Q: What surface does the binder cover on this target?

A: The target is a bacterial GIY-YIG domain-containing protein, and the covered surface spans helices, strands and loops, with aromatic side chains among many arginines. A helical minibinder of 92 residues lies across it, mainly using its second helix. All structures and mutation effects here are computed, not measured.

Q: Here is the target sequence: MTCFVYVLGSAGKARYLTYVGWTLDVERRLAQHNNGSGARSTRGRNWILLHVEQYATRQEAMSREWHLKRDRAFRKSLVRRATAAANISAPHSGTDC

And here is the starting binder: SELEKELELLIKRFREFIKEAEEVLKDPEKVDADEVEEFIGSLHDRRFNLEEMFEELKKAGFKVEEIEKELEKAAKKMLEFLEDVLEKVENR

Predicted starting complex, target first:
Amino acid sequence: MTCFVYVLGSAGKARYLTYVGWTLDVERRLAQHNNGSGARSTRGRNWILLHVEQYATRQEAMSREWHLKRDRAFRKSLVRRATAAANISAPHSGTDC
Amino acid sequence: SELEKELELLIKRFREFIKEAEEVLKDPEKVDADEVEEFIGSLHDRRFNLEEMFEELKKAGFKVEEIEKELEKAAKKMLEFLEDVLEKVENR
């Protein structure tokens, strides 16, 4: 079994938003967040995948997800990379932090 | 079982999320729209994880409909609360 821990990002009004989660299917989960079809979201935000890690069990994934939600420094580093990439309009050749 | 242990952990984290959201939003004047939207998105993510876990448990033959209904009711109530807070924040 393959489980994933992921971080999503979306631009907000005041700051960049992030979510930490785990799933068995990253593509399905990203679509669920972006479509809002199974939820009562009123915003219609576009979520992008900032980070993904792979684990063999749900227990490992849930444990990592819990710690990652508490790791603000790591999540800030993901946001910095995402915003730096957005400021560069050409294909990248390793210019990220 | 491993699946039951995994469910208990998800429930614990869902309830911790509910408690955190209620604490942060007890004073809506101290939060902005982006902060409320982060809580809404996190609620959706937790609902999706619970839905996937319940699908797995049902396939494995576990009887989980009672706790599933309880958590769904709590999630819907929290979503309504979060959307009400968001409307207040956006109208000031």

How are designs compared?

A: Each adds mutations to the reference, the best binder so far, and is judged against it. The starting binder is the first reference.

Q: Would D34->T + E90->D hurt the binder's grip on the target?

A: No, predicted binding holds about steady, and the reference stays. T34 gives up hydrogen bonds to the backbone of target K13, A14 and R15, and rests against R15 and L17. Binder position 90 switches its salt bridge from target K13 to R43. Losses and gains may offset each other.

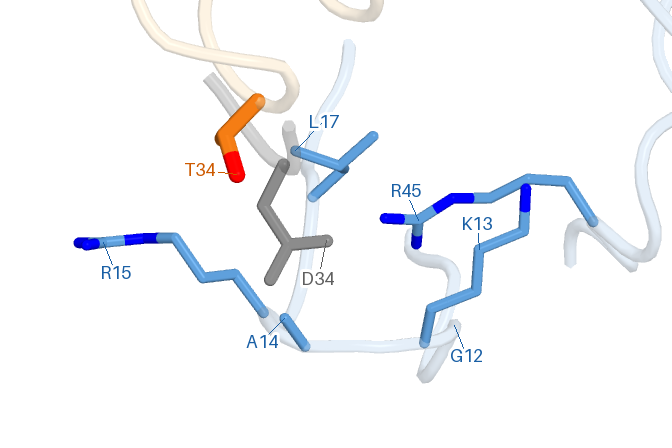
D34->T is shown near target K13, A14, R15 and L17, with the old side chain gray, the new one orange and target residues blue. Dashes in these pictures mark polar contacts in a single prediction; the description keeps to bonds found in a majority of the models.

Q: Up, down, or flat: how does E6->H + E90->D affect binding?

A: Far down in the prediction, so neither is kept. Binder E6, in the first helix, pairs with target R58 and touches M62, but the variant cannot be placed reliably. Since E90->D is tolerated in the previous design, suspicion falls on the histidine, though it is not tested alone.

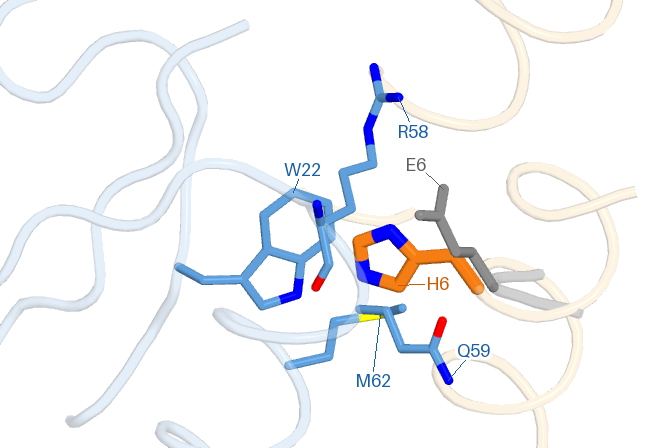
E6->H is shown near target W22, R58, Q59 and M62, with the variant laid onto the reference's pose.

Q: With G41->Y, is binding tightened or loosened?

A: Tightened, by the look of the model, and this becomes the reference. Binder G41, in the second helix, offers only a backbone hydrogen bond to target Y19. The tyrosine nestles against target Y19, H33 and W47, probably filling an aromatic hollow that glycine leaves empty. Binder E83 also gains contact with target R40.

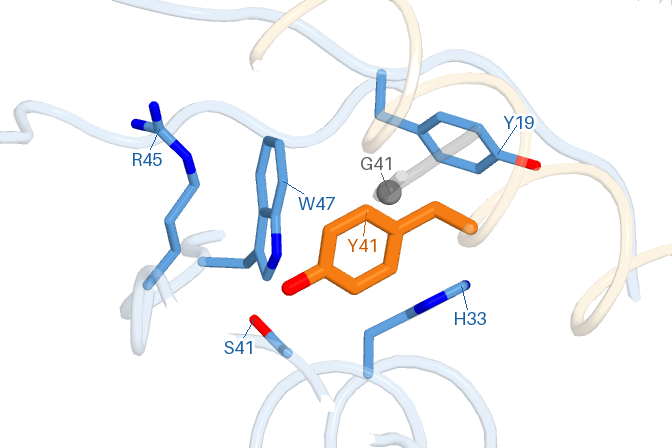
G41->Y is shown with target Y19, H33 and W47.

Q: How does predicted affinity change with L9->F + D34->E?

A: It holds roughly steady, leaving the reference unchanged. In the first helix, F9 keeps the leucine's contact with target M62 but loses Q59. Binder E34 retains the salt bridge to target R15 but not the one to R45. Neither larger side chain finds a new partner.

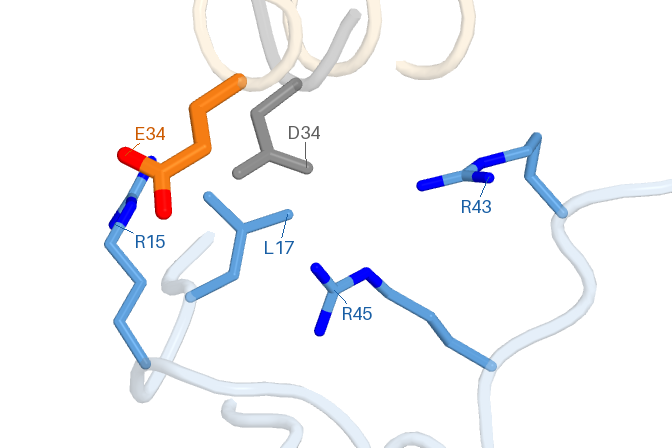
D34->E is shown with target R15, L17, R43 and R45.

Q: Would F48->D + E90->T weaken the binder's hold?

A: No, it is predicted to improve it greatly, and both mutations enter the reference. Binder F48 lies against target R29 and Q32, whereas D48 forms salt bridges with R28 and R29. A carboxylate plausibly suits these arginines better than a ring does. Binder position 90 has no stable contact before or after, which points toward D48, although the pairing leaves the credit unsettled.

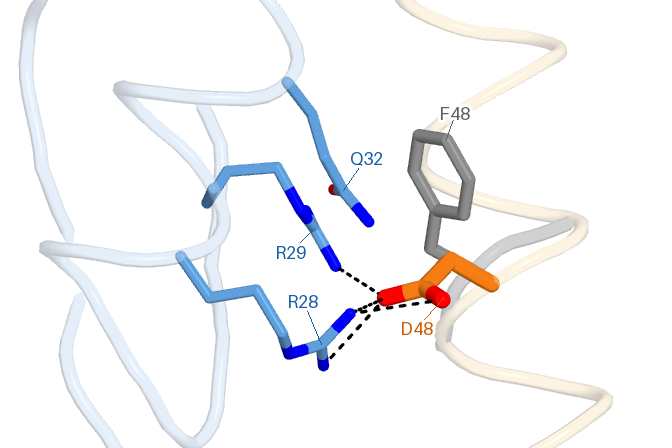
F48->D is shown with target R28, R29 and Q32.

Q: Is binding up, down, or flat with R13->W + M53->D?

A: Sharply down, as computed, and the pair is dropped. In the reference, binder R13 hydrogen-bonds to the backbone of target M62 and touches W66, while binder M53 leans on target R58. The variant has no dependable pose, so its contacts cannot show whether the added bulk, the added acid or both are responsible.

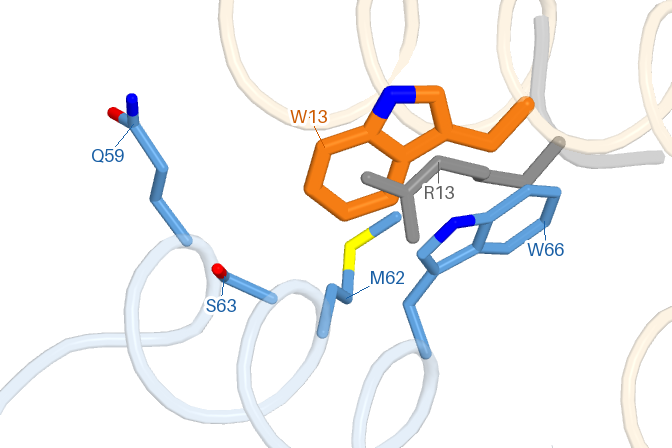
R13->W is shown with target Q59, M62, S63 and W66.

Q: Does E52->D + T90->L tighten or loosen binding?

A: It tightens it in the model, giving a new reference. The shorter D52 keeps the salt bridge to target R28 and adds contact with L24. In the third helix, L90 reaches target R43, where threonine has no lasting partner; leucine can lie along the nonpolar stem of an arginine. Either mutation could supply the gain, which comes despite binder R13 losing contact with target M62 and W66.

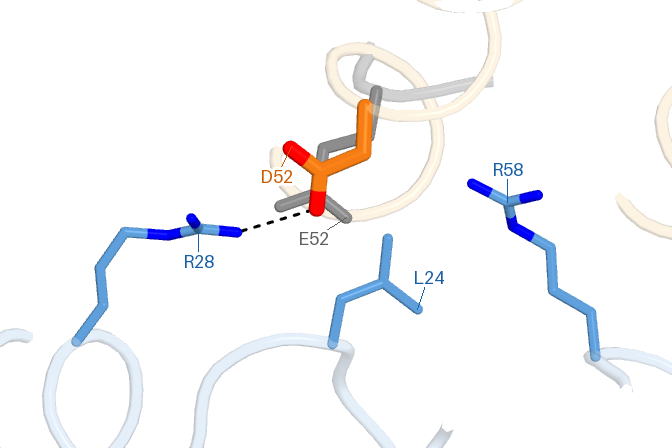
E52->D is shown with target L24, R28 and R58.

Q: Describe the change in predicted affinity from A33->G + I40->E.

A: Predicted affinity falls, so the reference stands. Binder A33 only grazes target R43, and glycine loses even that. Binder I40 sits against target S41 and T42, while E40 meets A39 instead. Binder D34 and E37 also lose contacts with target R43. The fit along this target loop seems disturbed, and glycine may make the helix less stable, but the effects cannot be separated.

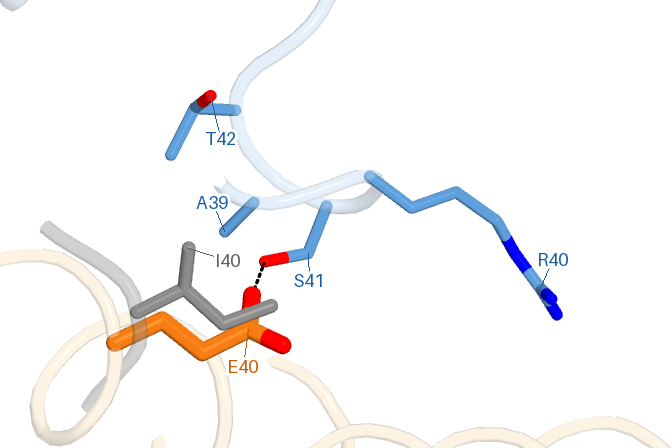
I40->E is shown with target A39, R40, S41 and T42.

Q: Would E6->D hurt the grip?

A: No, binding is expected to stay about level, and E6 remains. The aspartate still touches target R58 and forms the salt bridge, losing only the hydrogen bond to its backbone. That bond appears to matter little.

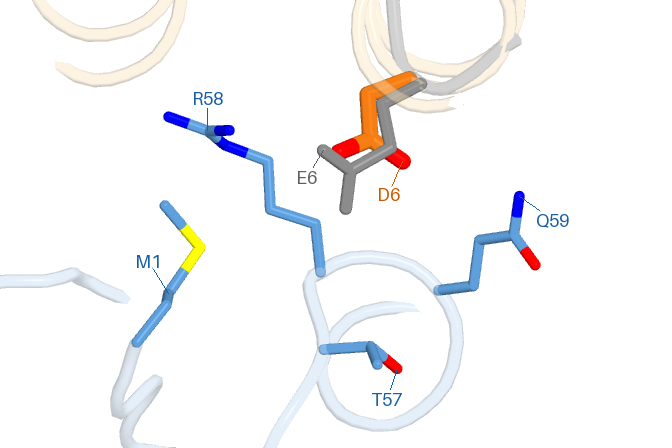
E6->D is shown with target T57, R58 and Q59.

Q: Up, down, or flat for E37->M + E38->Q?

A: Down, by prediction, and neither is carried forward. Binder E37 touches target T42 and holds R43 through both a salt bridge and a backbone hydrogen bond, whereas methionine merely brushes target S41. Binder position 38 trades contact with target Y19 for a hydrogen bond to the T18 backbone. Losing the hold on target R43 is a likely cause, especially as binder D34 lets go of it too, but neither mutation is isolated.

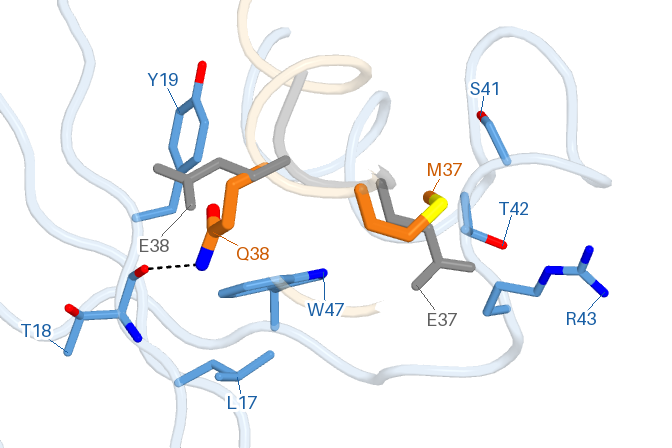
E37->M + E38->Q is shown with target T18, Y19, S41, T42 and R43.

Q: With I40->Q + D48->Y, is binding tighter or looser?

A: Much looser, as modelled, so the reference is unchanged. Y48 lies against target R29 and Q32, as the original phenylalanine does, and forfeits the salt bridges to R28 and R29. Binder Q40 leaves target S41 and T42 and hardly reaches G38. Both changes may contribute, in keeping with a preference for an acid at 48 and a nonpolar side chain at 40.

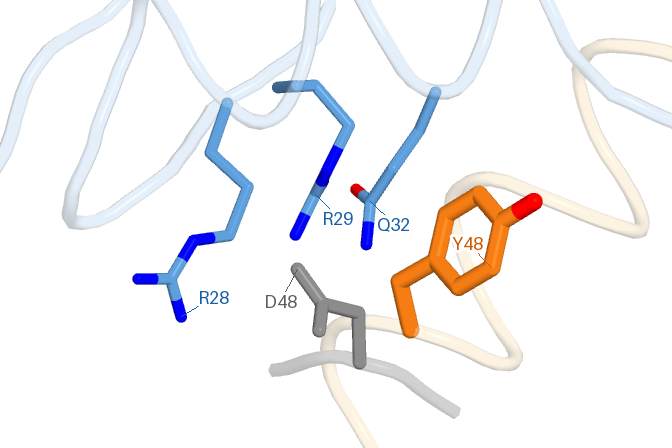
D48->Y is shown with target R28, R29 and Q32.

Q: What happens to predicted affinity with N49->W?

A: It falls steeply, and N49 stays. This second-helix asparagine rests on target W22 and hydrogen-bonds to its backbone and to target R29. No trustworthy pose emerges for the variant. Tryptophan is presumably too large for the spot and unable to reproduce those bonds.

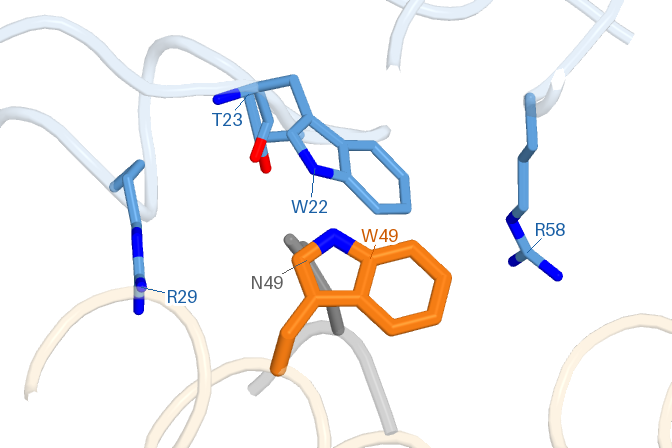
N49->W is shown with target W22, T23 and R29.

Q: Would D45->K hurt the binder's hold?

A: Yes, it is predicted to weaken binding severely, and it is discarded. Binder D45, midway along the second helix, hydrogen-bonds to target Y6, Y19 and H33 and pairs with R29. The variant's placement is uncertain, but lysine would likely break this network and put a positive charge beside the arginine.

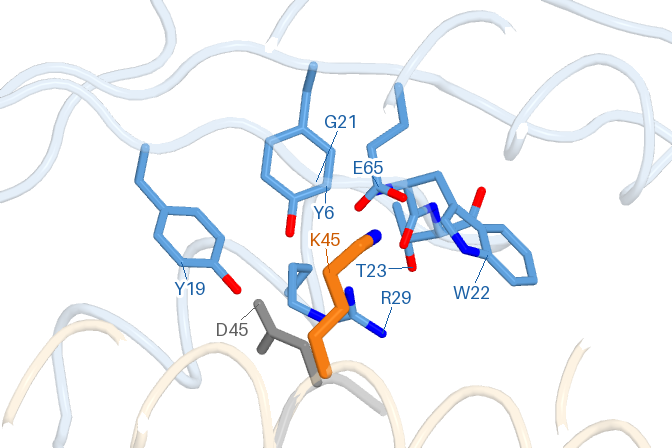
D45->K is shown near target Y6, Y19, R29 and E65, with the variant laid onto the reference's pose.

Q: Does E38->L send binding up, down, or leave it flat?

A: Up, according to the prediction, and this design becomes the reference. Binder E38 touches target Y19 without forming a salt bridge, while leucine settles against target W47. A nonpolar side chain probably suits this aromatic patch better than an unpaired charge. Binder Y41 also gains contact with target G38 and A39, and binder R13 regains its hydrogen bond to the target M62 backbone.

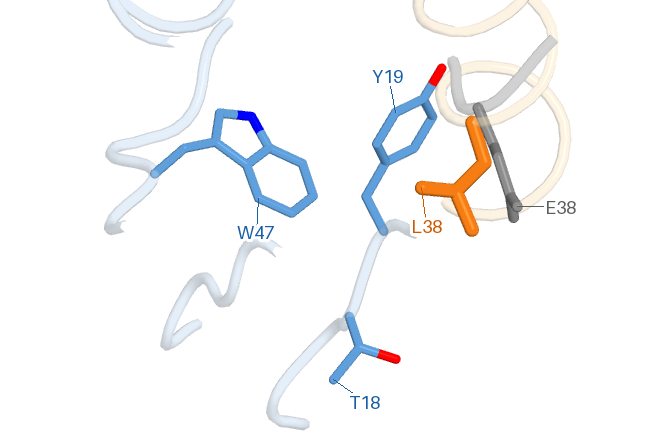
E38->L is shown with target T18, Y19 and W47.

Q: Is binding tightened or loosened by E6->Q?

A: Seemingly neither, in the model, so the reference keeps E6. Glutamine loses the salt bridge to target R58 but touches and hydrogen-bonds to both R58 and Q59. A negative charge appears unnecessary here when other polar contacts replace it.

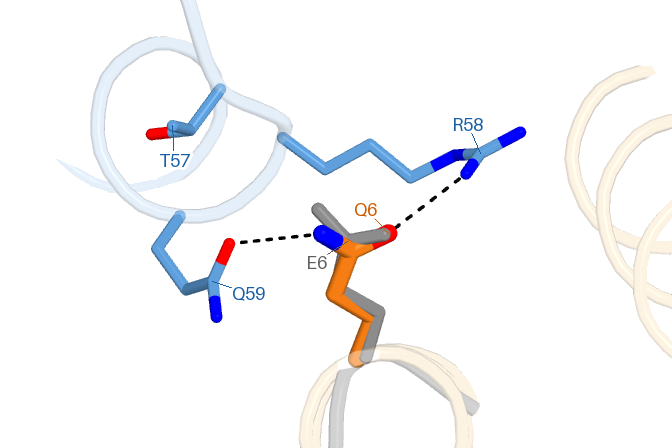
E6->Q is shown with target T57, R58 and Q59.

Q: Describe what L90->F does to predicted affinity.

A: It falls, and leucine is retained. Binder L90 lies against target R43, but the phenylalanine finds no stable partner. Binder I40, Y41 and H44 also lose contact with target S41, T42 and S37, respectively. The larger, rigid ring may unsettle the fit along that stretch.

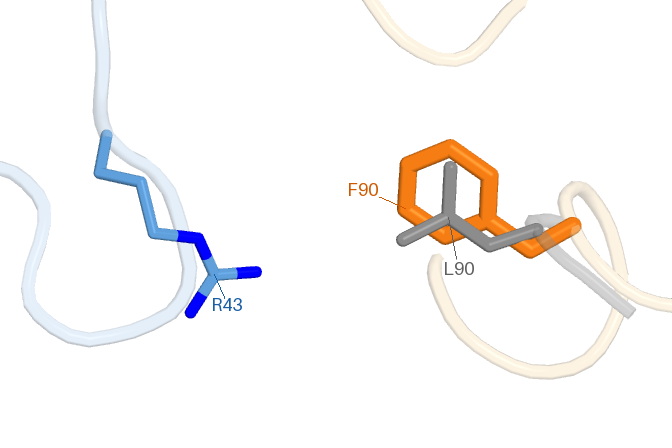
L90->F is shown with target R43.

Q: Which design is best overall?

A: The one carrying E38->L + G41->Y + F48->D + E52->D + E90->L relative to the start. It is predicted to bind far better than the starting binder, with a confidently modelled interface. Its sequence is: SELEKELELLIKRFREFIKEAEEVLKDPEKVDADEVELFIYSLHDRRDNLEDMFEELKKAGFKVEEIEKELEKAAKKMLEFLEDVLEKVLNR

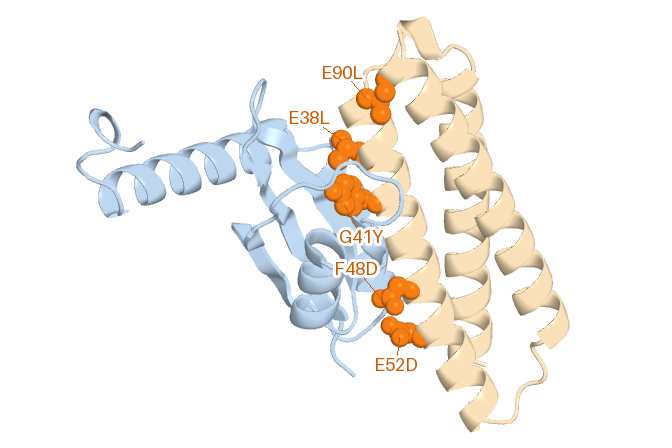
The whole final complex is shown with the target pale blue, the binder pale orange and side chains that differ from the start as orange spheres.

Q: What does this target want from a binder?

A: The predictions favor a second helix that brings acids to the target's arginines and nonpolar or aromatic side chains to its rings. Binder D45, D48 and D52 engage the patch around target R28 and R29, with the small, polar N49 bonding alongside. Binder D34 and E37 hold the loop around target R43. Binder Y41 and L38 cover the area around target Y19 and W47, and each improves predicted binding as a single mutation. Aliphatic side chains appear to suit binder positions 40 and 90, although the evidence at 37, 40, 48 and 52 comes only from paired mutations.

The first helix has some latitude, with glutamate, aspartate or glutamine at position 6 faring about equally. The predictions disfavor lysine at binder position 45, tryptophan at 49 and phenylalanine at 90. They also go against the pairs that remove the acid at 37 or 48, make 40 polar, put histidine at 6, or combine tryptophan at 13 with aspartate at 53. An added ring seems to pay where it fills empty space, as at 41, and to cost where it displaces well-matched polar contacts.